# Side-chain swaps in a minibinder against translation initiation factor 6

The target is translation initiation factor 6 from *Saccharolobus islandicus*.

Target sequence: MNLQRLSIFGTDNIGVYIYTNNKYTVVPRGLDSETKENIVQILGTELIEAEISRSFLLGIFISGNDNGILLPKSTIDDEFRFLKENLRDCRVEVLNSKVTALGNTILTNNKAALIYPEFNDIEEKIIKETLGVEEIRRGKIAQMITVGSVGVVTNKGGLVHVDTSEKELKELEKLFGVKIDIGTVNFGSVFIRSGLVANDKGTLVGASTTGPEILRIQKALGE

Starting binder sequence: MDYENMSLDELYEVLKKEKDKEKIREIIKSFKDPKKIVGDLFMKYGDDDSLLADVLKELLKEL

Here is the predicted structure of the unmutated complex.
């Protein structure tokens, strides 16, 4: 299994800045060449440098899977046009919602999505159609409504908030069609996605992530 | 005030109530690792189009 520790802008909060699926990885402008090369080597995708809402909070704003990518309402027209032109192998859609932190509020693989409970029916339908998933469900993970912040799922496995109950885990496994485990990142953080950027090909973890945390991540994702 | 010993929730509530942009900036810059605190705040609370969110986005570009 392909795994490496990473810092972005001097922090271990790599998932704040990076979006990935199995086709593309979107990163901030201004990363050094060595960092970009390591990201490409581990995640095994084309690398696209971009901004959303004139910021580099790409992991906060972007959500998606291999079928489609959702951008927040705050996306600037030039940013949208750029991404639509460069991410040609998937749908790229702006979600017209007051909810802008789509990476925090949508947990998805190619089969299913779990979304923030306060999305309305219209928003839910658009999310389902754009992501091309079989199932979509509103819910929480370990009482957290920001389901995308506290979990990462791929098409091979997943890792979620350490306080997720056995019952919740079984429901998540049924929904996503993969084994899902609990864990932490970045030396005890429950915000799984802040320290974990993964697709089916490889895994980046925040630099503070401990050996025991890495072993759990490898078991959960690295079949 | 000892901001470093606050929980993330306590810090967020203090910052959300603050109306002085420069005070918000001073509080964040007082942390040992300001970039990490800003990232943690966005990961937990998202971007809510507030004064706080705007200040934090500006700070990230400076830090």
């Amino acid at each position: 299994m392909n795994l490496q520790r990473l810092s972005i802008f001097g922090t271990d909060n790599i998932g704040v800045y990076i979006y990935t699926n199995n086709k593309y990885t979107v990163v901030p402008r201004g990363l050094d060449s060595e960092t970009k090369e390591n990201i490409v080597q581990i995640l095994g995708t084309e690398l696209i440098e971009a901004e959303i809402s004139r910021s580099f909070l790409l992991g906060i704003f972007i959500s998606g899977n291999d079928n489609g990518i959702l951008l927040p309402k705050s996306t600037i027209d030039d940013e949208f046009r750029f991404l639509k032109e460069n991410l040609r192998d998937c749908r790229v859609e702006v979600l017209n919602s007051k909810v802008t932190a789509l990476g925090n509020t949508i947990l998805t693989n190619n089969k299913a999505a779990l979304i923030y409970p306060e999305f309305n029916d219209i928003e839910e339908k658009i999310i389902k159609e754009t992501l091309g998933v079989e199932e979509i469900r509103r819910g929480k993970i370990a009482q957290m409504i920001t389901v995308g912040s506290v979990g990462v799922v791929t098409n091979k496995g997943g890792l979620v908030h350490v306080d997720t109950s056995e019952k919740e885990l079984k429901e998540l496994e049924k929904l996503f069609g993969v084994k899902i485990d609990i864990g932490t990142v970045n030396f005890g953080s429950v915000f799984i996605r802040s320290g974990l950027v993964a697709n089916d090909k490889g895994t980046l973890v925040g630099a503070s992530t401990t050996g025991p945390e890495i072993l759990r991540i490898q078991k959960a994702l690295g079949e | 005030m000892d901001y470093e010993n606050m929980s993330l929730d306590e810090l967020y509530e203090v910052l959300k109530k603050e109306k002085d942009k420069e005070k918000i900036r001073e509080i964040i810059k007082s942390f040992k690792d300001p970039k990490k605190i800003v990232g943690d705040l966005f990961m937990k609370y998202g971007d809510d189009d507030s004064l706080l969110a705007d200040v934090l986005k500006e700070l990230l570009k400076e830090l």

All structures and binding effects described here are computed predictions, not measurements.

## Round 1: phenylalanine 42 to isoleucine

Predicted binding falls sharply after swapping binder phenylalanine 42 to isoleucine. On helix 3, the phenylalanine lies against target Leu57 and Ile60. Isoleucine keeps the backbone hydrogen bond to target Asn104 but no longer reaches Leu57, and the pose shifts. The ring's reach probably helps seat this version of the binder, so the start remains the working design.

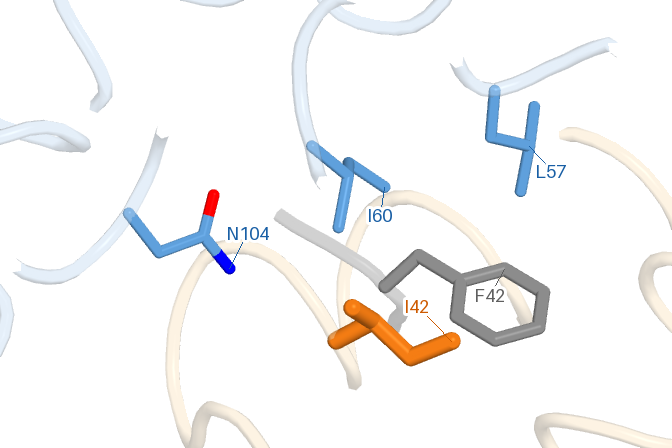
Binder phenylalanine 42 (gray) to isoleucine (orange), with target Leu57, Ile60 and Asn104 in blue. Here and below, any dashes link polar atoms that lie close in one sampled model; the text goes by what most predictions agree on, which may be fewer bonds.

## Round 2: glycine 39 to tyrosine, glycine 46 to tyrosine, leucine 60 to isoleucine

This triple variant is predicted to bind better. On helix 3, binder Gly39 only grazes the target, whereas Tyr39 rests against target Thr11, Asn13, Val16 and Tyr17 and hydrogen-bonds to Tyr17. Binder Tyr46, in the following loop, makes little contact, and position 60 on helix 4 gives up its packing against target Phe56 and Leu57. Tyr39 looks the likeliest contributor, but the pose shifts and no swap is isolated. All three carry forward.

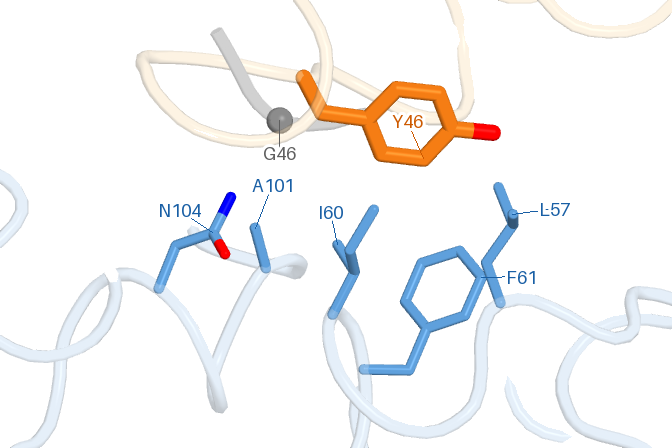
Binder glycine 46 to tyrosine, with target Leu57, Ile60, Phe61, Ala101 and Asn104.

## Round 3: methionine 43 to valine, isoleucine 60 to asparagine

Compared with the working design, the computed outcome for this pair is a large loss. Binder Met43, on helix 3, extends among target Ser149, Phe191, Arg193 and Ser194; the shorter valine packs against Phe191 alone. Binder Asn60 gains a hydrogen bond to target Tyr17. Valine's branching may fit this helical site poorly, or a polar residue may unsettle helix 4. Neither swap is kept.

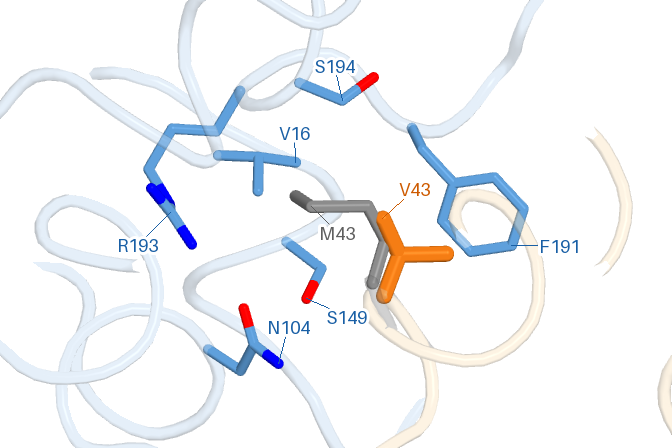
Binder methionine 43 to valine, with target Ser149, Phe191, Arg193 and Ser194.

## Round 4: leucine 8 to tryptophan

Putting leucine 8 to tryptophan into the working design loosens its modelled grip. From binder helix 1, either side chain leans on target Phe191, so the larger ring finds no new partner. The contacts do not explain the loss, and Leu8 stays.

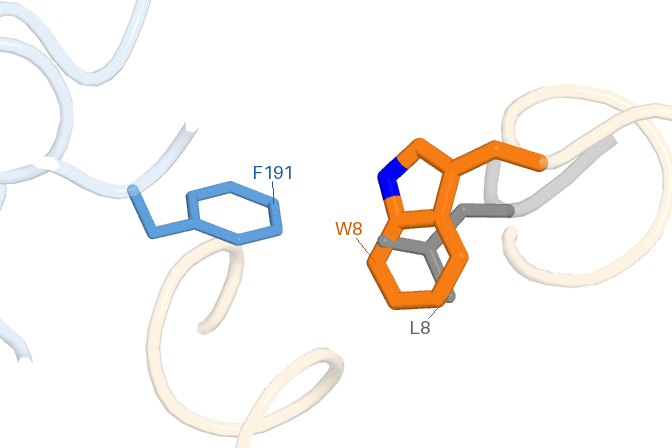
Binder leucine 8 to tryptophan, with target Phe191.

## Round 5: lysine 44 to isoleucine, aspartate 48 to isoleucine

Against the working design, these swaps are predicted to make a much poorer binder. Binder Lys44, on helix 3, lies against target Met144 and Phe191, presumably through its long hydrocarbon stem, while binder Asp48 in the loop just brushes the target. The variant has no reliable pose, so there are no new contacts to interpret. Both swaps are dropped.

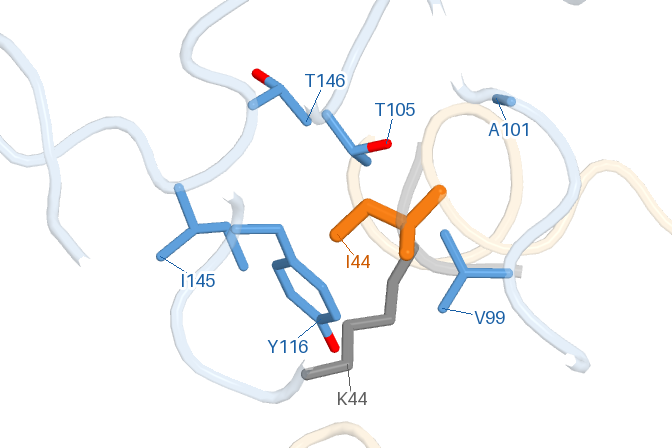
Binder lysine 44 to isoleucine, with the old binder laid onto the new pose and target Val99, Tyr116 and Thr146 drawn.

## Round 6: glutamate 26 to lysine, lysine 44 to isoleucine, aspartate 48 to glutamate

In the model, this variant is a far worse binder than the working design. Binder Glu26, on helix 2, has no consistent target contact to lose, and again the variant cannot be placed with confidence. Sharing Ile44 with the previous round makes that residue the natural suspect, though it is not tested alone. Nothing carries forward.

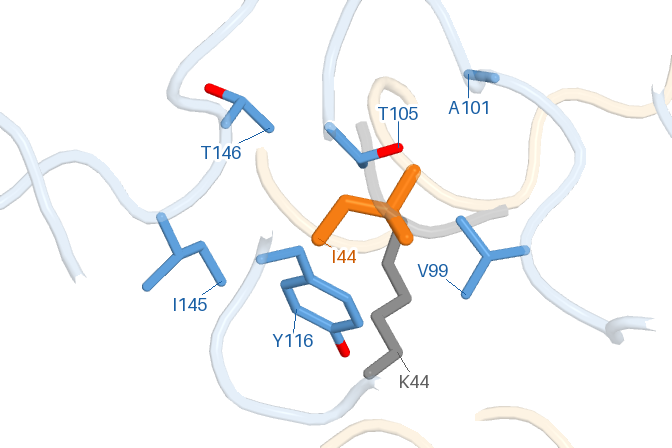
Binder lysine 44 to isoleucine, with the old binder superposed on the new pose and target Ala101, Thr105 and Ile145 drawn.

## Round 7: tyrosine 39 to glycine, methionine 43 to leucine

Predicted binding is reduced after these two swaps. Without its ring, binder position 39 loses its packing and the hydrogen bond to target Tyr17. Binder Leu43 keeps most of methionine's neighbours, trading target Arg193 for Val16. That points toward the missing tyrosine as the main cost, although leucine may contribute. The working design stands.

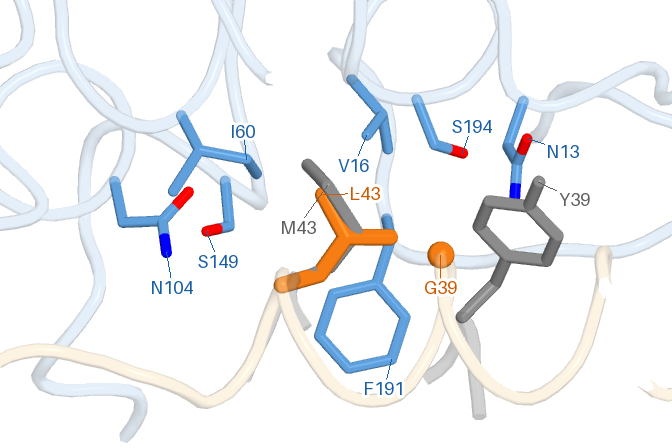
Binder methionine 43 to leucine and tyrosine 39 to glycine, with target Asn13, Val16, Ser149 and Phe191.

## Round 8: aspartate 47 to valine

The aspartate 47 to valine variant is predicted to bind far better. In the working design, loop residue Asp47 has no stable partner on the target. Valine nestles against target Val99, Thr105 and Tyr116, and its backbone hydrogen-bonds to the backbone of target Thr100 and Ala101.

A small nonpolar side chain probably settles where a carboxylate would be costly to bury, drawing the loop in. Its neighbours engage too: binder Tyr46 meets target Ala101 and Asn104, and binder Asp49 hydrogen-bonds to target Thr100, although binder Leu8 leaves target Phe191. Val47 joins the working design.

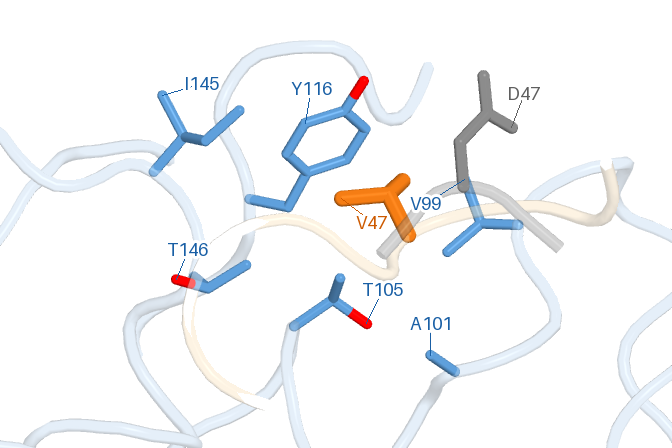
Binder aspartate 47 to valine, with the old binder laid onto the new pose and target Val99, Ala101, Thr105 and Tyr116 drawn.

## Round 9: lysine 44 to glutamate, aspartate 48 to glutamate

The computed outcome for this pair is a wash. Binder Glu44 preserves lysine's packing against target Met144 and Phe191 and its backbone hydrogen bond to target Thr146, suggesting that an unbranched stem matters more than charge. Binder Glu48 retains aspartate's salt bridge to target Lys98 and adds packing there and on Val99, without net benefit. Neither is adopted.

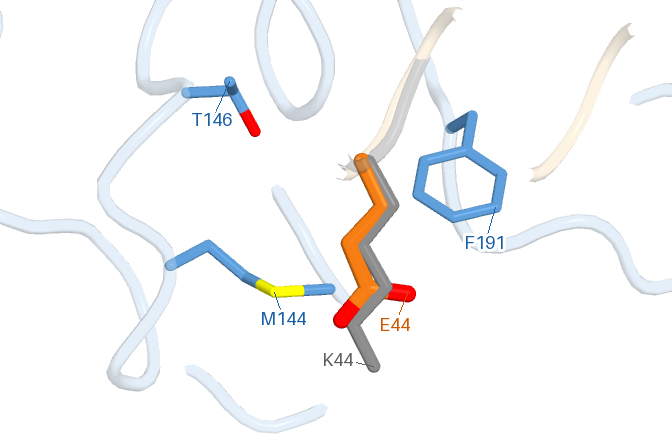
Binder lysine 44 to glutamate, with target Met144, Thr146 and Phe191.

## Round 10: methionine 43 to asparagine

Swapping methionine 43 to asparagine leaves the working design's predicted grip about the same. Asparagine keeps the backbone hydrogen bonds to target Thr146 and Ser149 and still touches Phe191. It packs less broadly but hydrogen-bonds to target Arg193, which may compensate in this partly polar site. Met43 is retained.

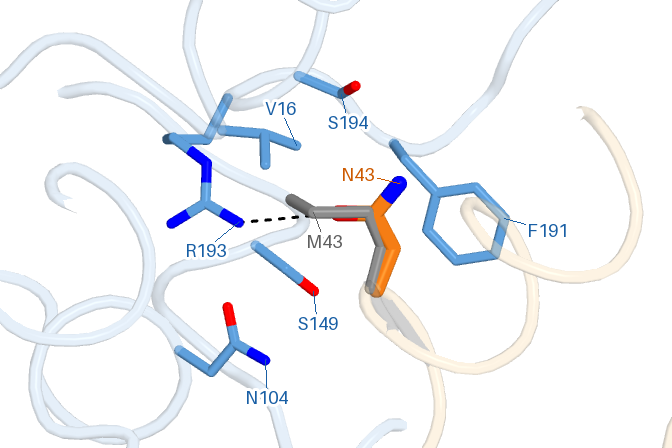
Binder methionine 43 to asparagine, with target Ser149, Phe191, Arg193 and Ser194.

## Round 11: phenylalanine 42 to isoleucine, aspartate 49 to glutamate

Against the working design, this pair is predicted to give a better binder. Binder Ile42 again loses target Leu57 while holding target Ile60 and Asn104. In the binder's loop, Glu49 touches and hydrogen-bonds to target Thr100 just as aspartate does, so the contacts leave the gain unexplained. The contrast with round 1 could reflect Glu49, or an interface now anchored well enough to spare the ring. Both swaps carry forward.

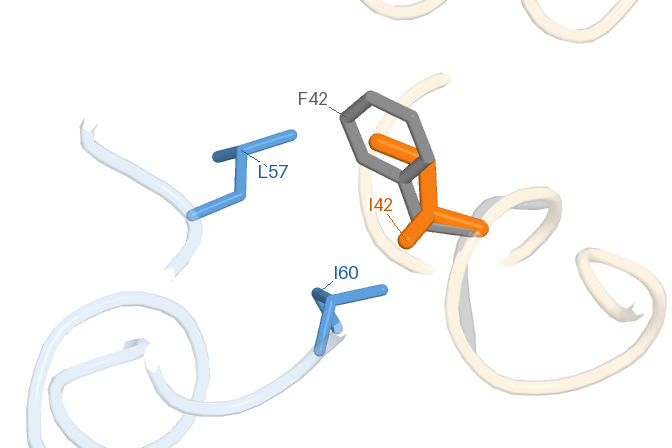
Binder phenylalanine 42 to isoleucine, with target Leu57 and Ile60.

## Round 12: tyrosine 39 to histidine, lysine 44 to isoleucine

As modelled, this variant is a worse binder than the working design. Binder His39 reproduces tyrosine's contacts, including the hydrogen bond to target Tyr17. Binder Ile44, however, loses target Met144, and binder Asp40 and Met43 come away from target Phe191. Branching close to the backbone at 44 may disturb how the helix sits, though histidine could share the blame. Both are set aside.

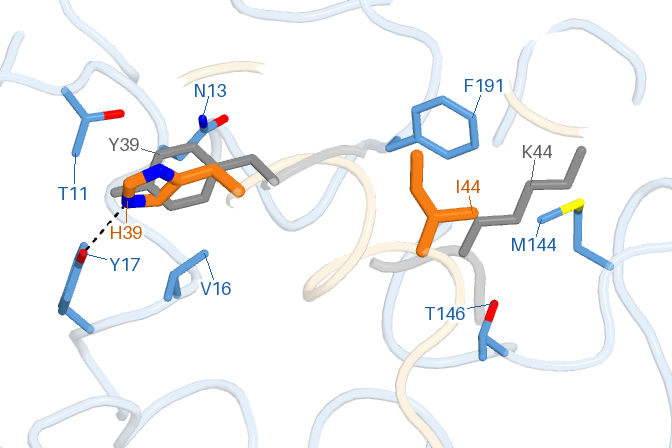
Binder tyrosine 39 to histidine and lysine 44 to isoleucine, with target Asn13, Tyr17, Met144 and Phe191.

## Round 13: tyrosine 39 to methionine, aspartate 40 to valine, valine 47 to asparagine

Computed binding drops steeply after these three swaps. Binder Met39 loses target Thr11 and Tyr17, while Val40 on helix 3 touches target Phe191 as aspartate does. Binder Asn47 keeps the backbone pairing but loses target Val99 and Thr105. Thinner packing at both 39 and 47 plausibly accounts for the drop, but their shares cannot be separated. None is kept.

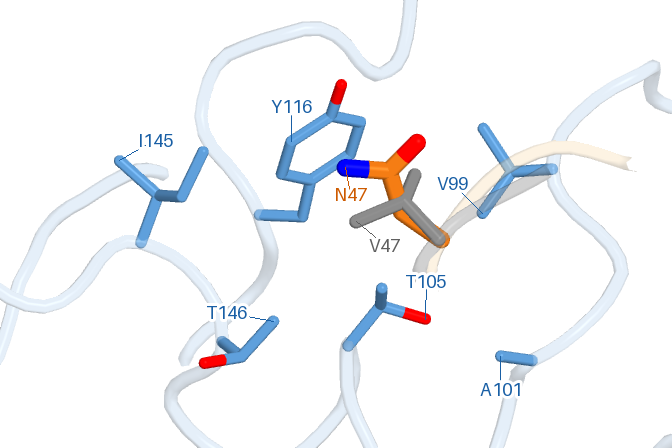
Binder valine 47 to asparagine, with target Val99, Ala101, Thr105 and Tyr116.

## Round 14: lysine 44 to glutamate, aspartate 48 to glutamate

Now alongside binder Ile42 and Glu49, this pair is predicted to bind about as well as the working design. Binder Glu44 again matches lysine's contacts with target Met144, Thr146 and Phe191. At binder position 48, either acid only skims target Lys98, Val99 and Thr100, so extra length appears to offer little. The working design is unchanged.

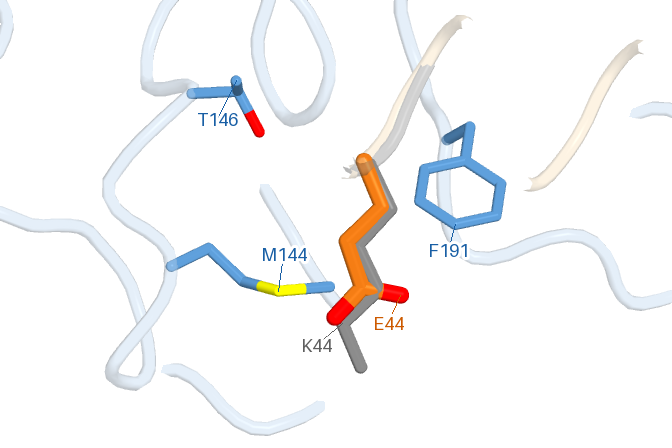
Binder lysine 44 to glutamate, beside target Met144, Thr146 and Phe191.

## Round 15: aspartate 40 to tyrosine, isoleucine 42 to phenylalanine, aspartate 48 to tyrosine

The predicted outcome for these three aromatic swaps is a draw. Binder Tyr40 keeps the contact with target Phe191, and binder Tyr48 lies against target Lys98 and Val99 and hydrogen-bonds to Tyr116. Binder Phe42 regains target Leu57, but the binder's own Ile60 loses it. The changes may offset one another or simply matter little, and none is adopted.

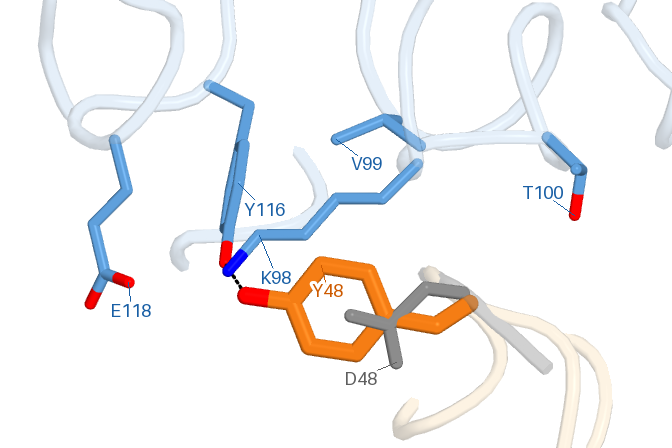
Binder aspartate 48 to tyrosine, with target Lys98, Val99 and Tyr116.

## Round 16: aspartate 48 to glutamate, aspartate 54 to lysine, lysine 57 to glutamine

Adding these swaps to the working design leaves its modelled hold essentially unchanged. Binder position 48 stays at the fringe. On helix 4, position 54 makes no lasting target contact with either charge, and Gln57 rests on target Leu57 as lysine does. Binder Ile60 slips off that leucine at no apparent net cost. The swaps are not kept.

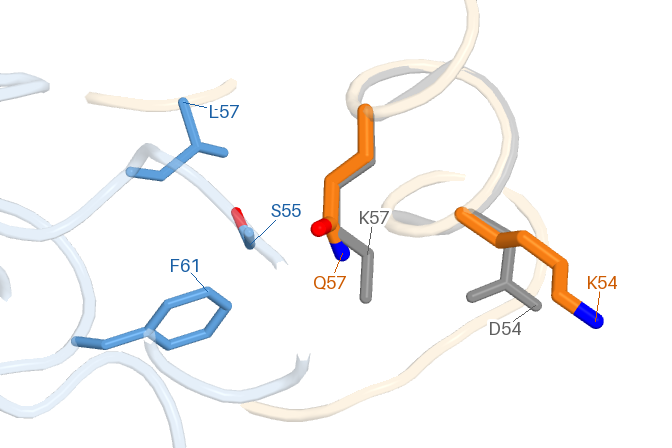
Binder lysine 57 to glutamine and aspartate 54 to lysine, with target Ser55, Leu57 and Phe61.

## The final design

The best design overall is the one from round 11, which differs from the start by Tyr39, Ile42, Tyr46, Val47, Glu49 and Ile60. It is predicted to bind far better than the start, with a confidently modelled interface.

Final binder sequence: MDYENMSLDELYEVLKKEKDKEKIREIIKSFKDPKKIVYDLIMKYYVDESLLADVLKELIKEL

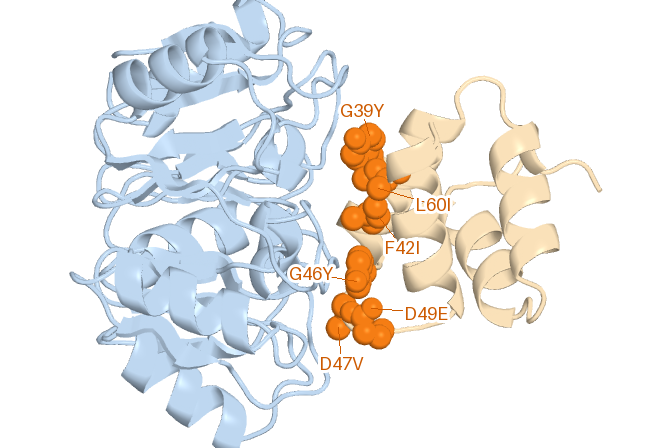
The whole final complex, with the target pale blue, the binder pale orange and side chains that differ from the start as orange spheres.

## What this target wants from a binder

The predictions favor an interface carried by binder helix 3 and the loop after it. The clearest preference is for a small nonpolar side chain at binder position 47: valine fits against target Val99, Thr105 and Tyr116 while its backbone pairs with the target's. At binder position 39 they favor tyrosine, reaching target Thr11, Asn13, Val16 and Tyr17, though that evidence comes entirely from combined swaps.

Binder positions 42, 43, 44 and 46 supply backbone hydrogen bonds to target Asn104, Thr146 and Ser149. A hydrophobic residue suits 42, with the choice of isoleucine or phenylalanine depending on the rest of the binder. Position 43 accepts methionine's packing or asparagine's hydrogen bond, and 44 accepts a flexible stem with either charge. Binder Tyr46 ends up against target Ile60, Phe61 and Ala101, and binder Glu49 against target Thr100, but neither is tested alone.

The predictions argue against aspartate at binder position 47 and tryptophan at 8 and, from combined swaps only, against isoleucine at 44, valine at 43 with asparagine at 60, and giving up Tyr39 or Val47. Swaps at binder positions 40, 48, 54 and 57 bring no predicted gain in the combinations tried, even when they add contacts.